The binder covered a two-part surface on a zinc ribbon domain-containing protein from Eubacteriales: strands that displayed aliphatic and aromatic side chains among charged ones, and neighboring loops with cysteine, glycine and further charges. All structures and binding effects described here were predicted by a model, and none is an experimental result.

Target sequence: MFNRARLLRTADGNQISSGNRYSSKYLLSNLLVCGDCGGGFRRRTERGKIVWRCGTRMEKGKTECKNSPTLNDQYVRDMLGKVVCNGEYDENVVKVRVKRIDVYDKQLIICYAEKERYQICELE

Starting binder: NEFERRLKELKRAIRELKNAVKRGASDEERFRYFQNARKLAYKIKRKFKDKSELFSELNKEILKILKQ

This is the structural model for those sequences.
């Protein structure tokens, strides 16, 4: 077992620093990672609602990303509030505690910064 | 060939995750095995795109095992 596995985990966790260097002003842009393809999520306004969609799915279609959901922004924020903040969504708490959020069709995996802890949250 | 070798490697990683769950390993240890299997699946999916459906199903299996 090589340091490559540890480095890949660090690279996945460092999407935030890559986004932070240039133009991403949304915390979730830096945290959401597609569980099917490994790509990032993009923020969109659709029918007056803010949603998140896998960039690979949007650009290359289902052949490259078969099982990516569309996430409602407020729904994800409310879930993070309950699970990570023990109440209402607090961006500073999420920024400090959460390293990455892996997104699957019916689940999120919240990967915490400390000690490789994680939590599985079901999506409705 | 390369596909068979990589698939064998992925199946071994999945088996290691299954074994960790069966022996009651800590959540942290299970997550390490999960992440390794997930990484291998992504590598194969990117390289062998004609097998995309197979690897989507394997990704679902890997998640299902972690949830046990």
């Amino acid at each position: 077992m090589f340091n490559r596995a540890r480095l890949l985990r660090t690279a996945d966790g460092n999407q935030i620093s890559s986004g932070n260097r240039y133009s991403s002003k949304y915390l979730l842009s830096n945290l959401l990672v597609c569980g099917d393809c490994g790509g990032g999520f993009r923020r969109r306004t659709e029918r007056g609602k803010i949603v998140w969609r896998c960039g690979t799915r949007m650009e290359k279609g289902k052949t490259e990303c078969k099982n990516s959901p569309t996430l409602n922004d407020q729904y994800v924020r409310d879930m993070l509030g309950k699970v990570v903040c023990n109440g209402e969504y607090d961006e500073n708490v999420v920024k400090v505690r959460v390293k990455r959020i892996d997104v699957y069709d019916k689940q999120l995996i919240i990967c915490y910064a400390e000690k490789e802890r994680y939590q599985i949250c079901e999506l409705e | 060939n390369e596909f068979e070798r990589r698939l064998k490697e992925l199946k071994r990683a999945i088996r290691e995750l299954k074994n960790a769950v069966k022996r009651g390993a800590s959540d942290e240890e299970r997550f390490r095995y999960f992440q390794n299997a997930r990484k291998l699946a992504y590598k194969i999916k990117r390289k062998f795109k004609d097998k995309s459906e197979l690897f989507s199903e394997l990704n679902k299996e890997i998640l299902k095992i972690l949830k046990q």

In the starting design, helices 2 and 3 and the loop between them formed the interface. Binder F31, F34, L63 and L66 lay against the target's hydrophobic patch around Y104, I109 and Y118, while binder R38, K45, K49 and E53 formed salt bridges. Each trial mutated the current lead, initially this design, and was compared with it.

Trial 1 tested N59K+L63F in helix 3, where N59 grazed target G35 and D36, and L63 rested on target Y104. The pair was strongly disfavored by the calculation. No reliable pose emerged, so contacts could not show which mutation was responsible.

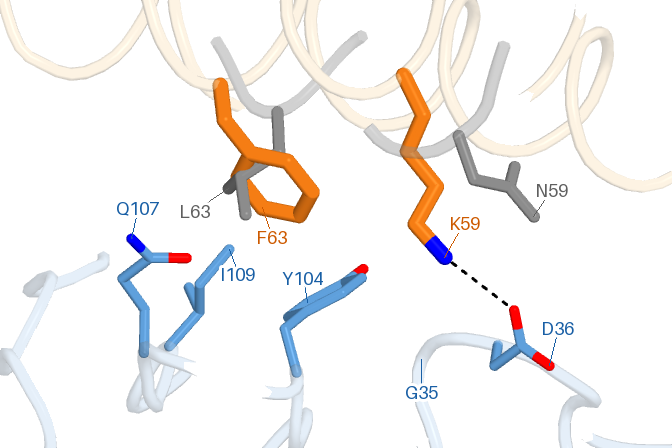
N59K+L63F near target G35, D36 and Y104, with old side chains in gray, new ones in orange and target residues in blue. Throughout, dashed lines are the polar contacts of just the one model drawn; the text follows the consensus of the predictions, so the two can differ.

Trial 2 made N59V+K67L, also in helix 3. N59 had only its light contact with target G35 and D36, whereas K67 lay against target Q107 and formed a salt bridge with target E122. The modelled interface improved, and this variant became the current lead. The pose shifted, with L67 meeting target Q107 and I120, and V59 brushing target G35, D36 and Y104. Nonpolar packing beside the strands may have been worth more than an exposed salt bridge, though either mutation could have supplied the gain.

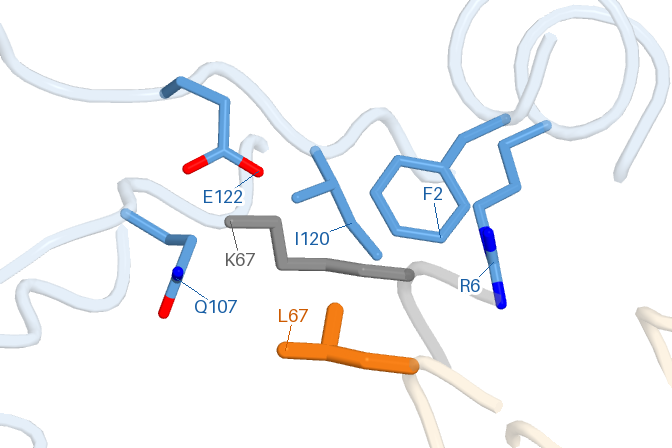
K67L beside target Q107, I120 and E122.

Trial 3 combined F34G+L66F. F34 in helix 2 contacted target I109, and L66 in helix 3 contacted target Y118. The variant was far inferior by the score and could not be placed with confidence. Glycine removes a packing surface and tends to destabilize a helix, while phenylalanine may have crowded the space that leucine occupied.

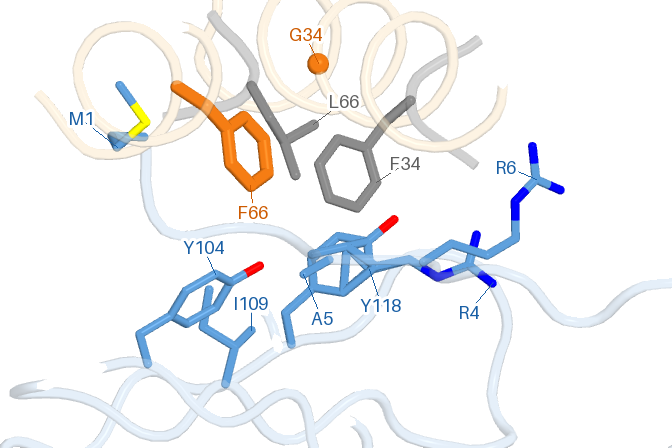
F34G+L66F with target Y104, I109 and Y118.

Trial 4 introduced D27P+Y42R into helix 2. D27 skimmed target R6 and Y118, while Y42 lay across target G35, C37 and G38 and hydrogen-bonded to the backbone of target C34 and G35. The result was expected to be a much weaker binder, and its pose was uncertain. Arginine may have suited this loop poorly, or proline may have disturbed the start of the helix.

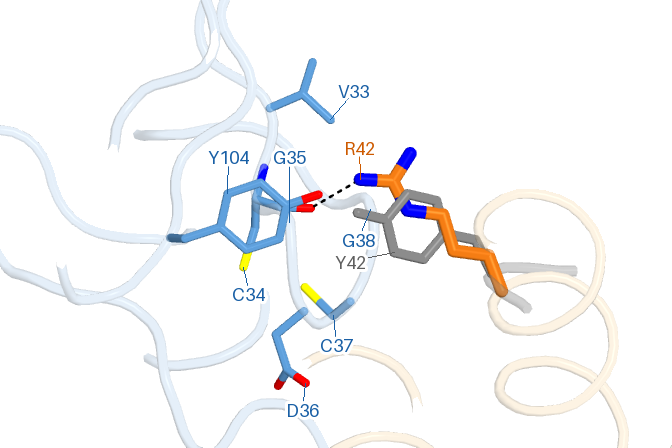
Y42R at the target stretch from V33 to G38.

Trial 5 paired E28D+L63N, changing a helix 2 residue that touched target E116 and the helix 3 leucine on target Y104. This was computed to be highly unfavorable, with no dependable pose. A plausible cost was putting a polar amide where leucine had covered an aromatic ring, although the shorter acid at 28 could also have contributed.

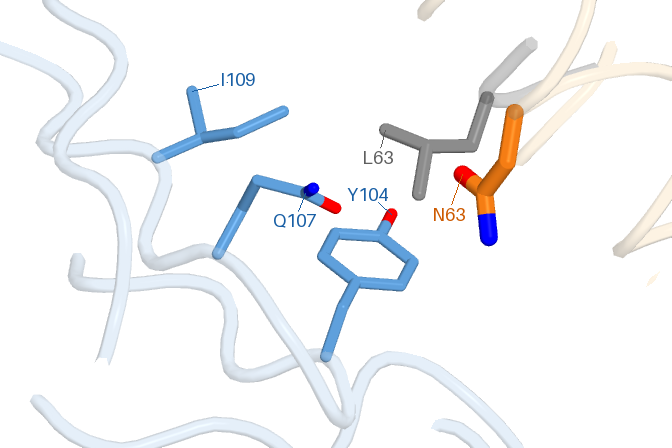
L63N near target Y104, Q107 and I109, with the variant superimposed on the earlier design's pose.

Trial 6 tested Y42L+E57D. Y42 still spanned target G35, C37 and G38 and hydrogen-bonded to that loop's backbone, while E57 in helix 3 had no consistent partner. The variant was superior by the score and became the current lead. L42 settled against target C37, and D57 formed a salt bridge with target K66. Elsewhere, binder R32 paired with target E116, binder R38 hydrogen-bonded to target Y104, and binder K45 traded a backbone hydrogen bond for packing at target D36. The tyrosine's hydrogen bonds were apparently dispensable, perhaps because a compact hydrophobic side chain and the new charge pairs compensated.

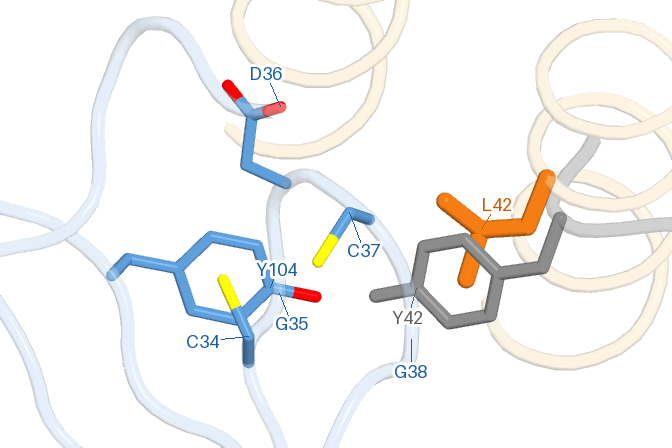
Y42L beside target C34, G35, C37 and G38.

Trial 7 made F31Q+L67Y. F31 in helix 2 nestled among target I109, C111 and Y118, and L67 lay on target I120. The modelled interface deteriorated sharply, leaving no trustworthy pose. Glutamine probably could not replace an aromatic ring on this nonpolar patch, and tyrosine may have been too bulky at 67.

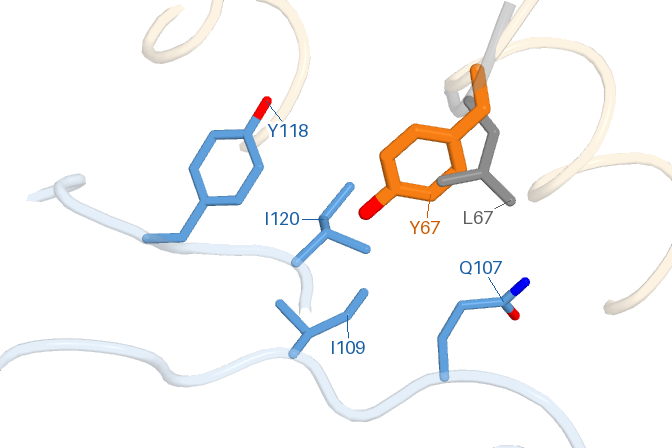
L67Y near target Q107, Y118 and I120, with the variant overlaid on the earlier design's pose.

Trial 8 introduced R46F+K60H. R46 in helix 2 just reached target C37, while K60 in helix 3 contacted target N67 and made a salt bridge with target D105. The calculation heavily disfavored the pair. F46 found no steady partner, and H60 only grazed target D105. Binder K45 exchanged packing for a backbone hydrogen bond at target D36, and binder K49 lost its packing against target E64. An aromatic ring without a partner may have been costly, but the contacts did not settle the cause.

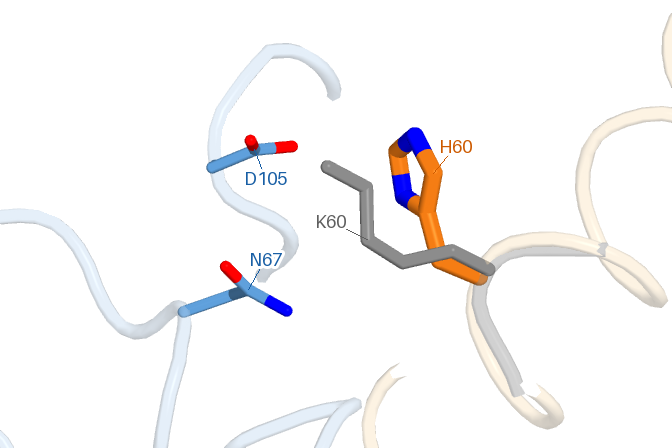
K60H with target N67 and D105.

Trial 9 placed D27V+R38D in helix 2. D27 leaned on target Y118, and R38 formed a salt bridge with target D102 and a hydrogen bond to target Y104, close to the like charge of target R100. The variant was expected to bind far more weakly, and no pose could be assigned reliably. Reversing the charge at 38 likely set one acid against another at target D102, though the valine's effect was not separated.

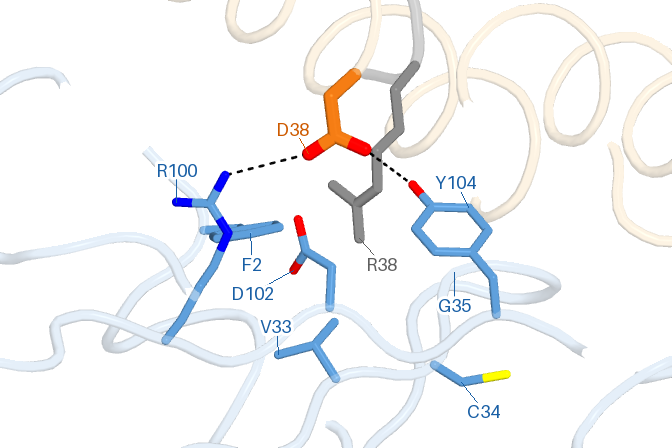
R38D near target R100, D102 and Y104.

Trial 10 tested F55M+K60Q in helix 3. F55 had no persistent target contact, and K60 still engaged target N67 and D105. The change was computed to be favorable and was carried into the current lead. M55 also lacked a steady target partner, while Q60 gave up the salt bridge and lightly touched target N67 and Y104. Binder K45 gained packing against target C37 but lost a hydrogen bond to the backbone of target E64, and binder L67 regained target Q107. The mutated residues' own contacts did not explain the gain, which may have come from a subtle resettling of the helices.

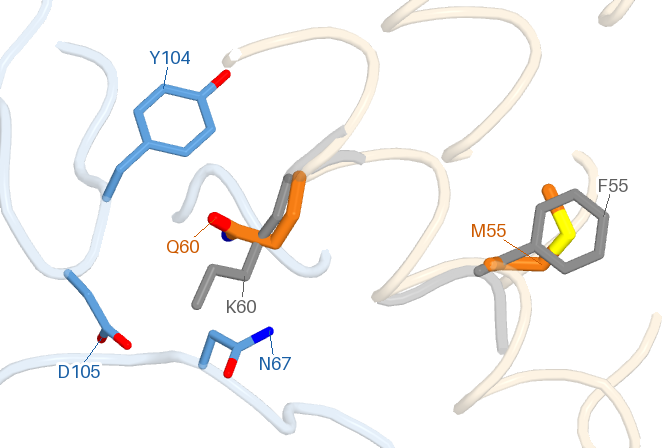
F55M+K60Q with target N67, Y104 and D105.

Trial 11 combined Q35L+V59L. Q35 in helix 2 hydrogen-bonded to target R100, and V59 brushed target G35 and Y104. The variant was about level by the score, so the current lead stayed. L35 scarcely reached target R100, L59 pressed against target D36, and binder L42 added target G38. Extra packing may have offset the lost hydrogen bond, or neither mattered much.

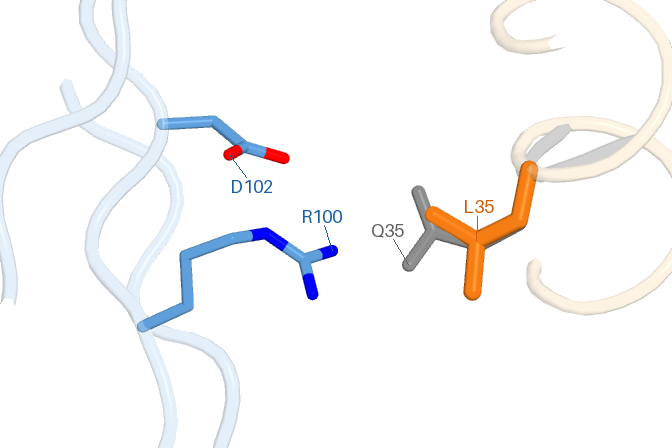
Q35L beside target R100 and D102.

Trial 12 made K45I+L63F. K45 in helix 2 lay along target D36 and C37, forming a salt bridge with the aspartate, and L63 sat on target Y104. The modelled interface deteriorated. F63 spread over target Y104, Q107 and I109, but I45 kept only faint contact with the loop. The salt bridge from binder E53 to target K66 also disappeared, as did packing from binder K49 to target E64 and from binder L67 to target Q107. The larger ring's reach seemingly did not make up for the lost charge pairs.

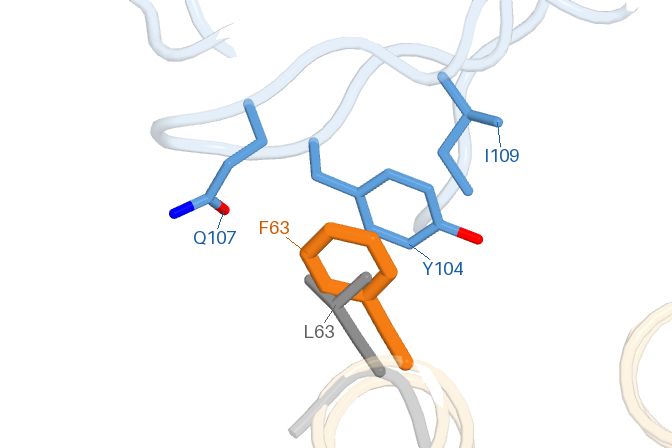
L63F with target Y104, Q107 and I109.

Trial 13 tested L42I+L63N, replacing the leucines that met target C37 and Y104, respectively. The result was far inferior by the score. I42 contacted target C37 and G38, N63 remained against target Y104, and binder K45 and R46 gained hydrogen bonds to the backbone of target E64 and G38. These contacts offered no clear explanation. Burying a polar amide, or putting a beta-branched residue into the helix, might have been the cost.

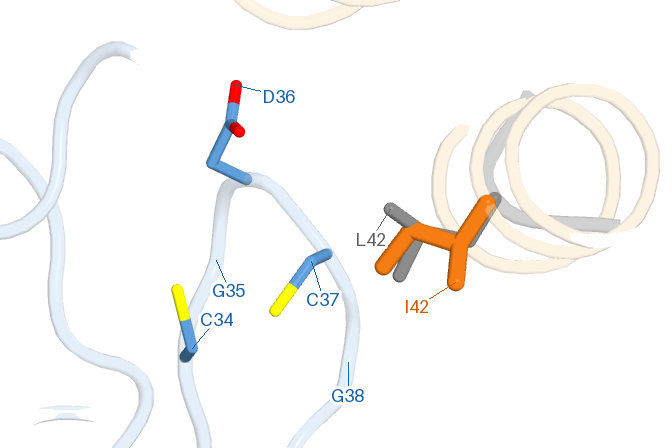
L42I at the target stretch from C34 to G38.

Trial 14 introduced F34A+K49P. F34 rested on target I109, and K49, in the loop between helices 2 and 3, lay against target E64 in a salt bridge. The pair was computed to be very unfavorable. A34 had no steady contact, and P49 hardly reached target E64. Binder R38 and K45 gained hydrogen bonds to the backbone of target C34 to D36, while binder K45 lost its packing against target D36. The variant had given up a contact on both the strands and the loops, and either loss could explain the result.

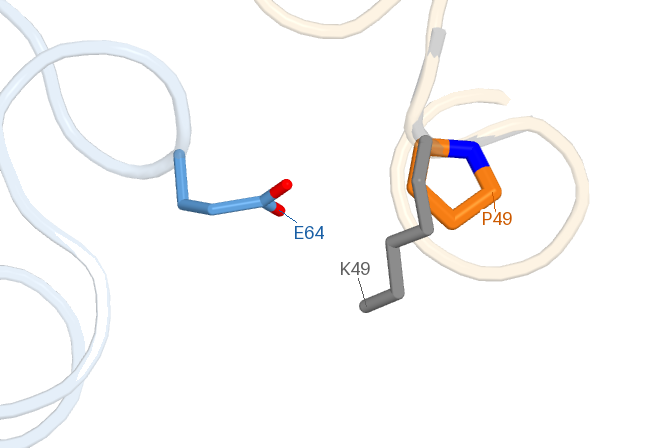
K49P beside target E64, with the old binder superimposed on the new pose.

Trial 15 paired R38N+S56A. R38 held its salt bridge with target D102 near target R100, while S56 in helix 3 hydrogen-bonded to target D36 and touched target K66. The variant was expected to be a much weaker binder. N38 merely grazed target Y104, as A56 did target D36. Binder E53 lost its salt bridge with target K66, and binder K45 left target C37 while gaining a hydrogen bond to the backbone of target E64. Removing well-matched polar interactions was the likely cause, with each mutation's share unknown.

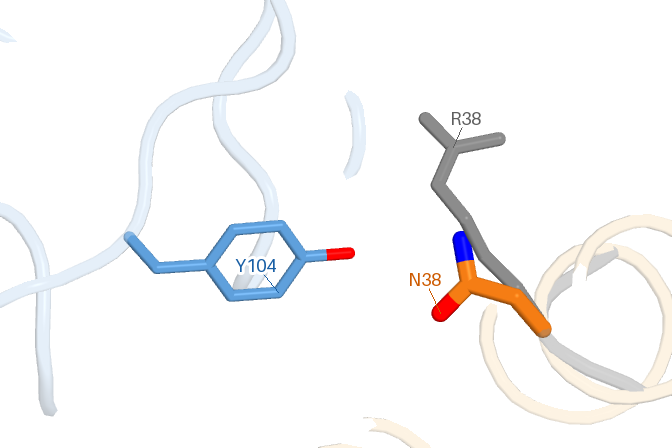
R38N near target Y104, with the old binder overlaid on the new pose.

Trial 16 tested D27V+S56W, where D27 met target Y118 and S56 engaged target D36 and K66. The calculation strongly disfavored it. V27 stayed on target Y118, and W56 covered target D36, N67, Y104 and D105 without the serine's hydrogen bond. The pose shifted, breaking the hydrogen bond from binder S52 to the backbone of target T63 and the salt bridge from binder D57 to target K66. Tryptophan may have wedged helix 3 out of position, though a cost from valine could not be excluded.

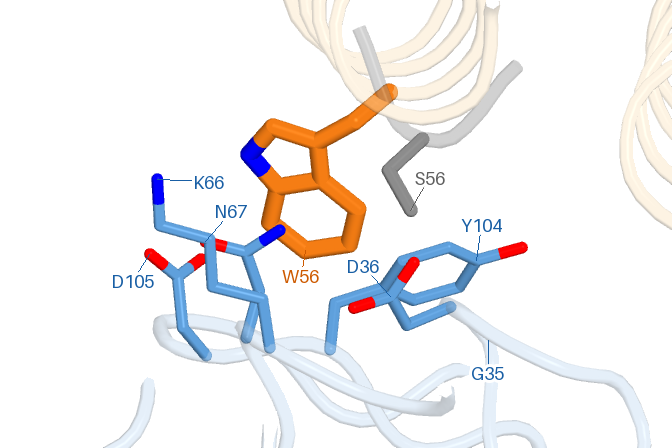
S56W among target D36, K66, N67, Y104 and D105.

Trial 17 made K39A+K49P. K39 in helix 2 had no regular target contact, whereas K49 packed and paired with target E64. The modelled interface deteriorated greatly. A39 likewise had no partner, P49 only skimmed target E64, and binder R38 gained hydrogen bonds to the backbone of target C34 and G35. Together with trial 14, this pointed toward K49P, through a lost salt bridge or a constrained loop, although it was never tested alone.

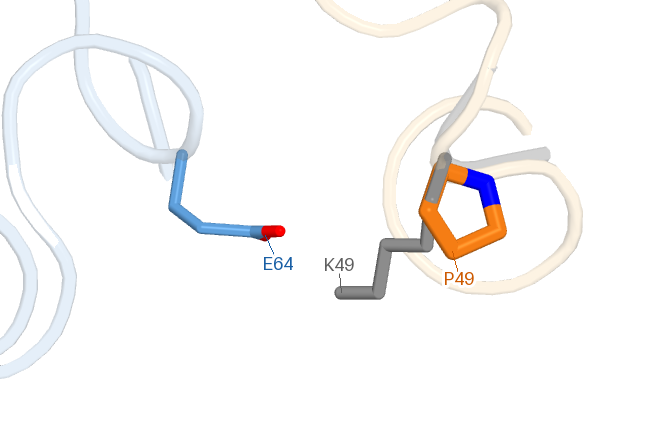
K49P next to target E64.

The best design overall came from trial 10. It carried Y42L+F55M+E57D+N59V+K60Q+K67L and was far superior to the start by the score, with a confidently predicted interface.

Final binder: NEFERRLKELKRAIRELKNAVKRGASDEERFRYFQNARKLALKIKRKFKDKSELMSDLVQEILKILLQ

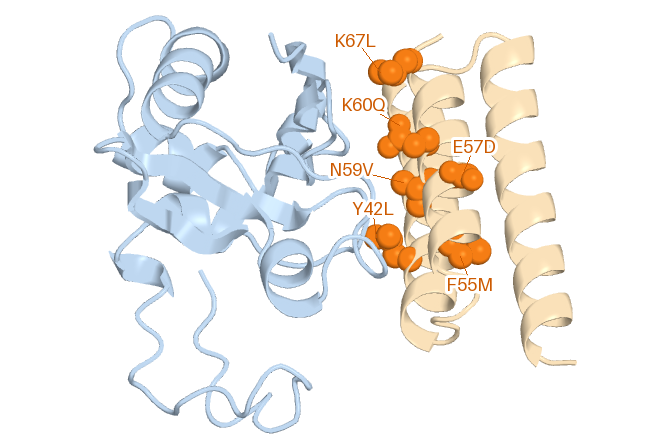
The whole final complex, with the target in pale blue, the binder in pale orange and side chains that differ from the start as orange spheres.

Because mutations came in pairs, the preferences of single positions remained inferences. On and beside the strands, the predictions favored hydrophobic cover: aromatic binder F31 on target I109, C111 and Y118, binder F34 on target I109, binder L63 on target Y104, and binder L67 on target Q107 and I120. At the cysteine-bearing loop, they favored a design with leucine at binder position 42, and accepted valine or leucine at 59.

Around that packing, the predictions favored complementary charges. Basic binder R38, K45 and K49 faced target D102, D36 and E64, respectively, and acidic binder E53 and D57 faced target K66. The small hydroxyl side chains of binder S52 and S56 hydrogen-bonded to the backbone of target T63 and to target D36. The changes to avoid, as computed, were shrinking the hydrophobic anchors or making them polar, removing or reversing the paired positive charges, putting proline at 49, and adding bulky aromatics at binder positions 56, 63, 66 or 67, even where the larger side chain reached more of the target.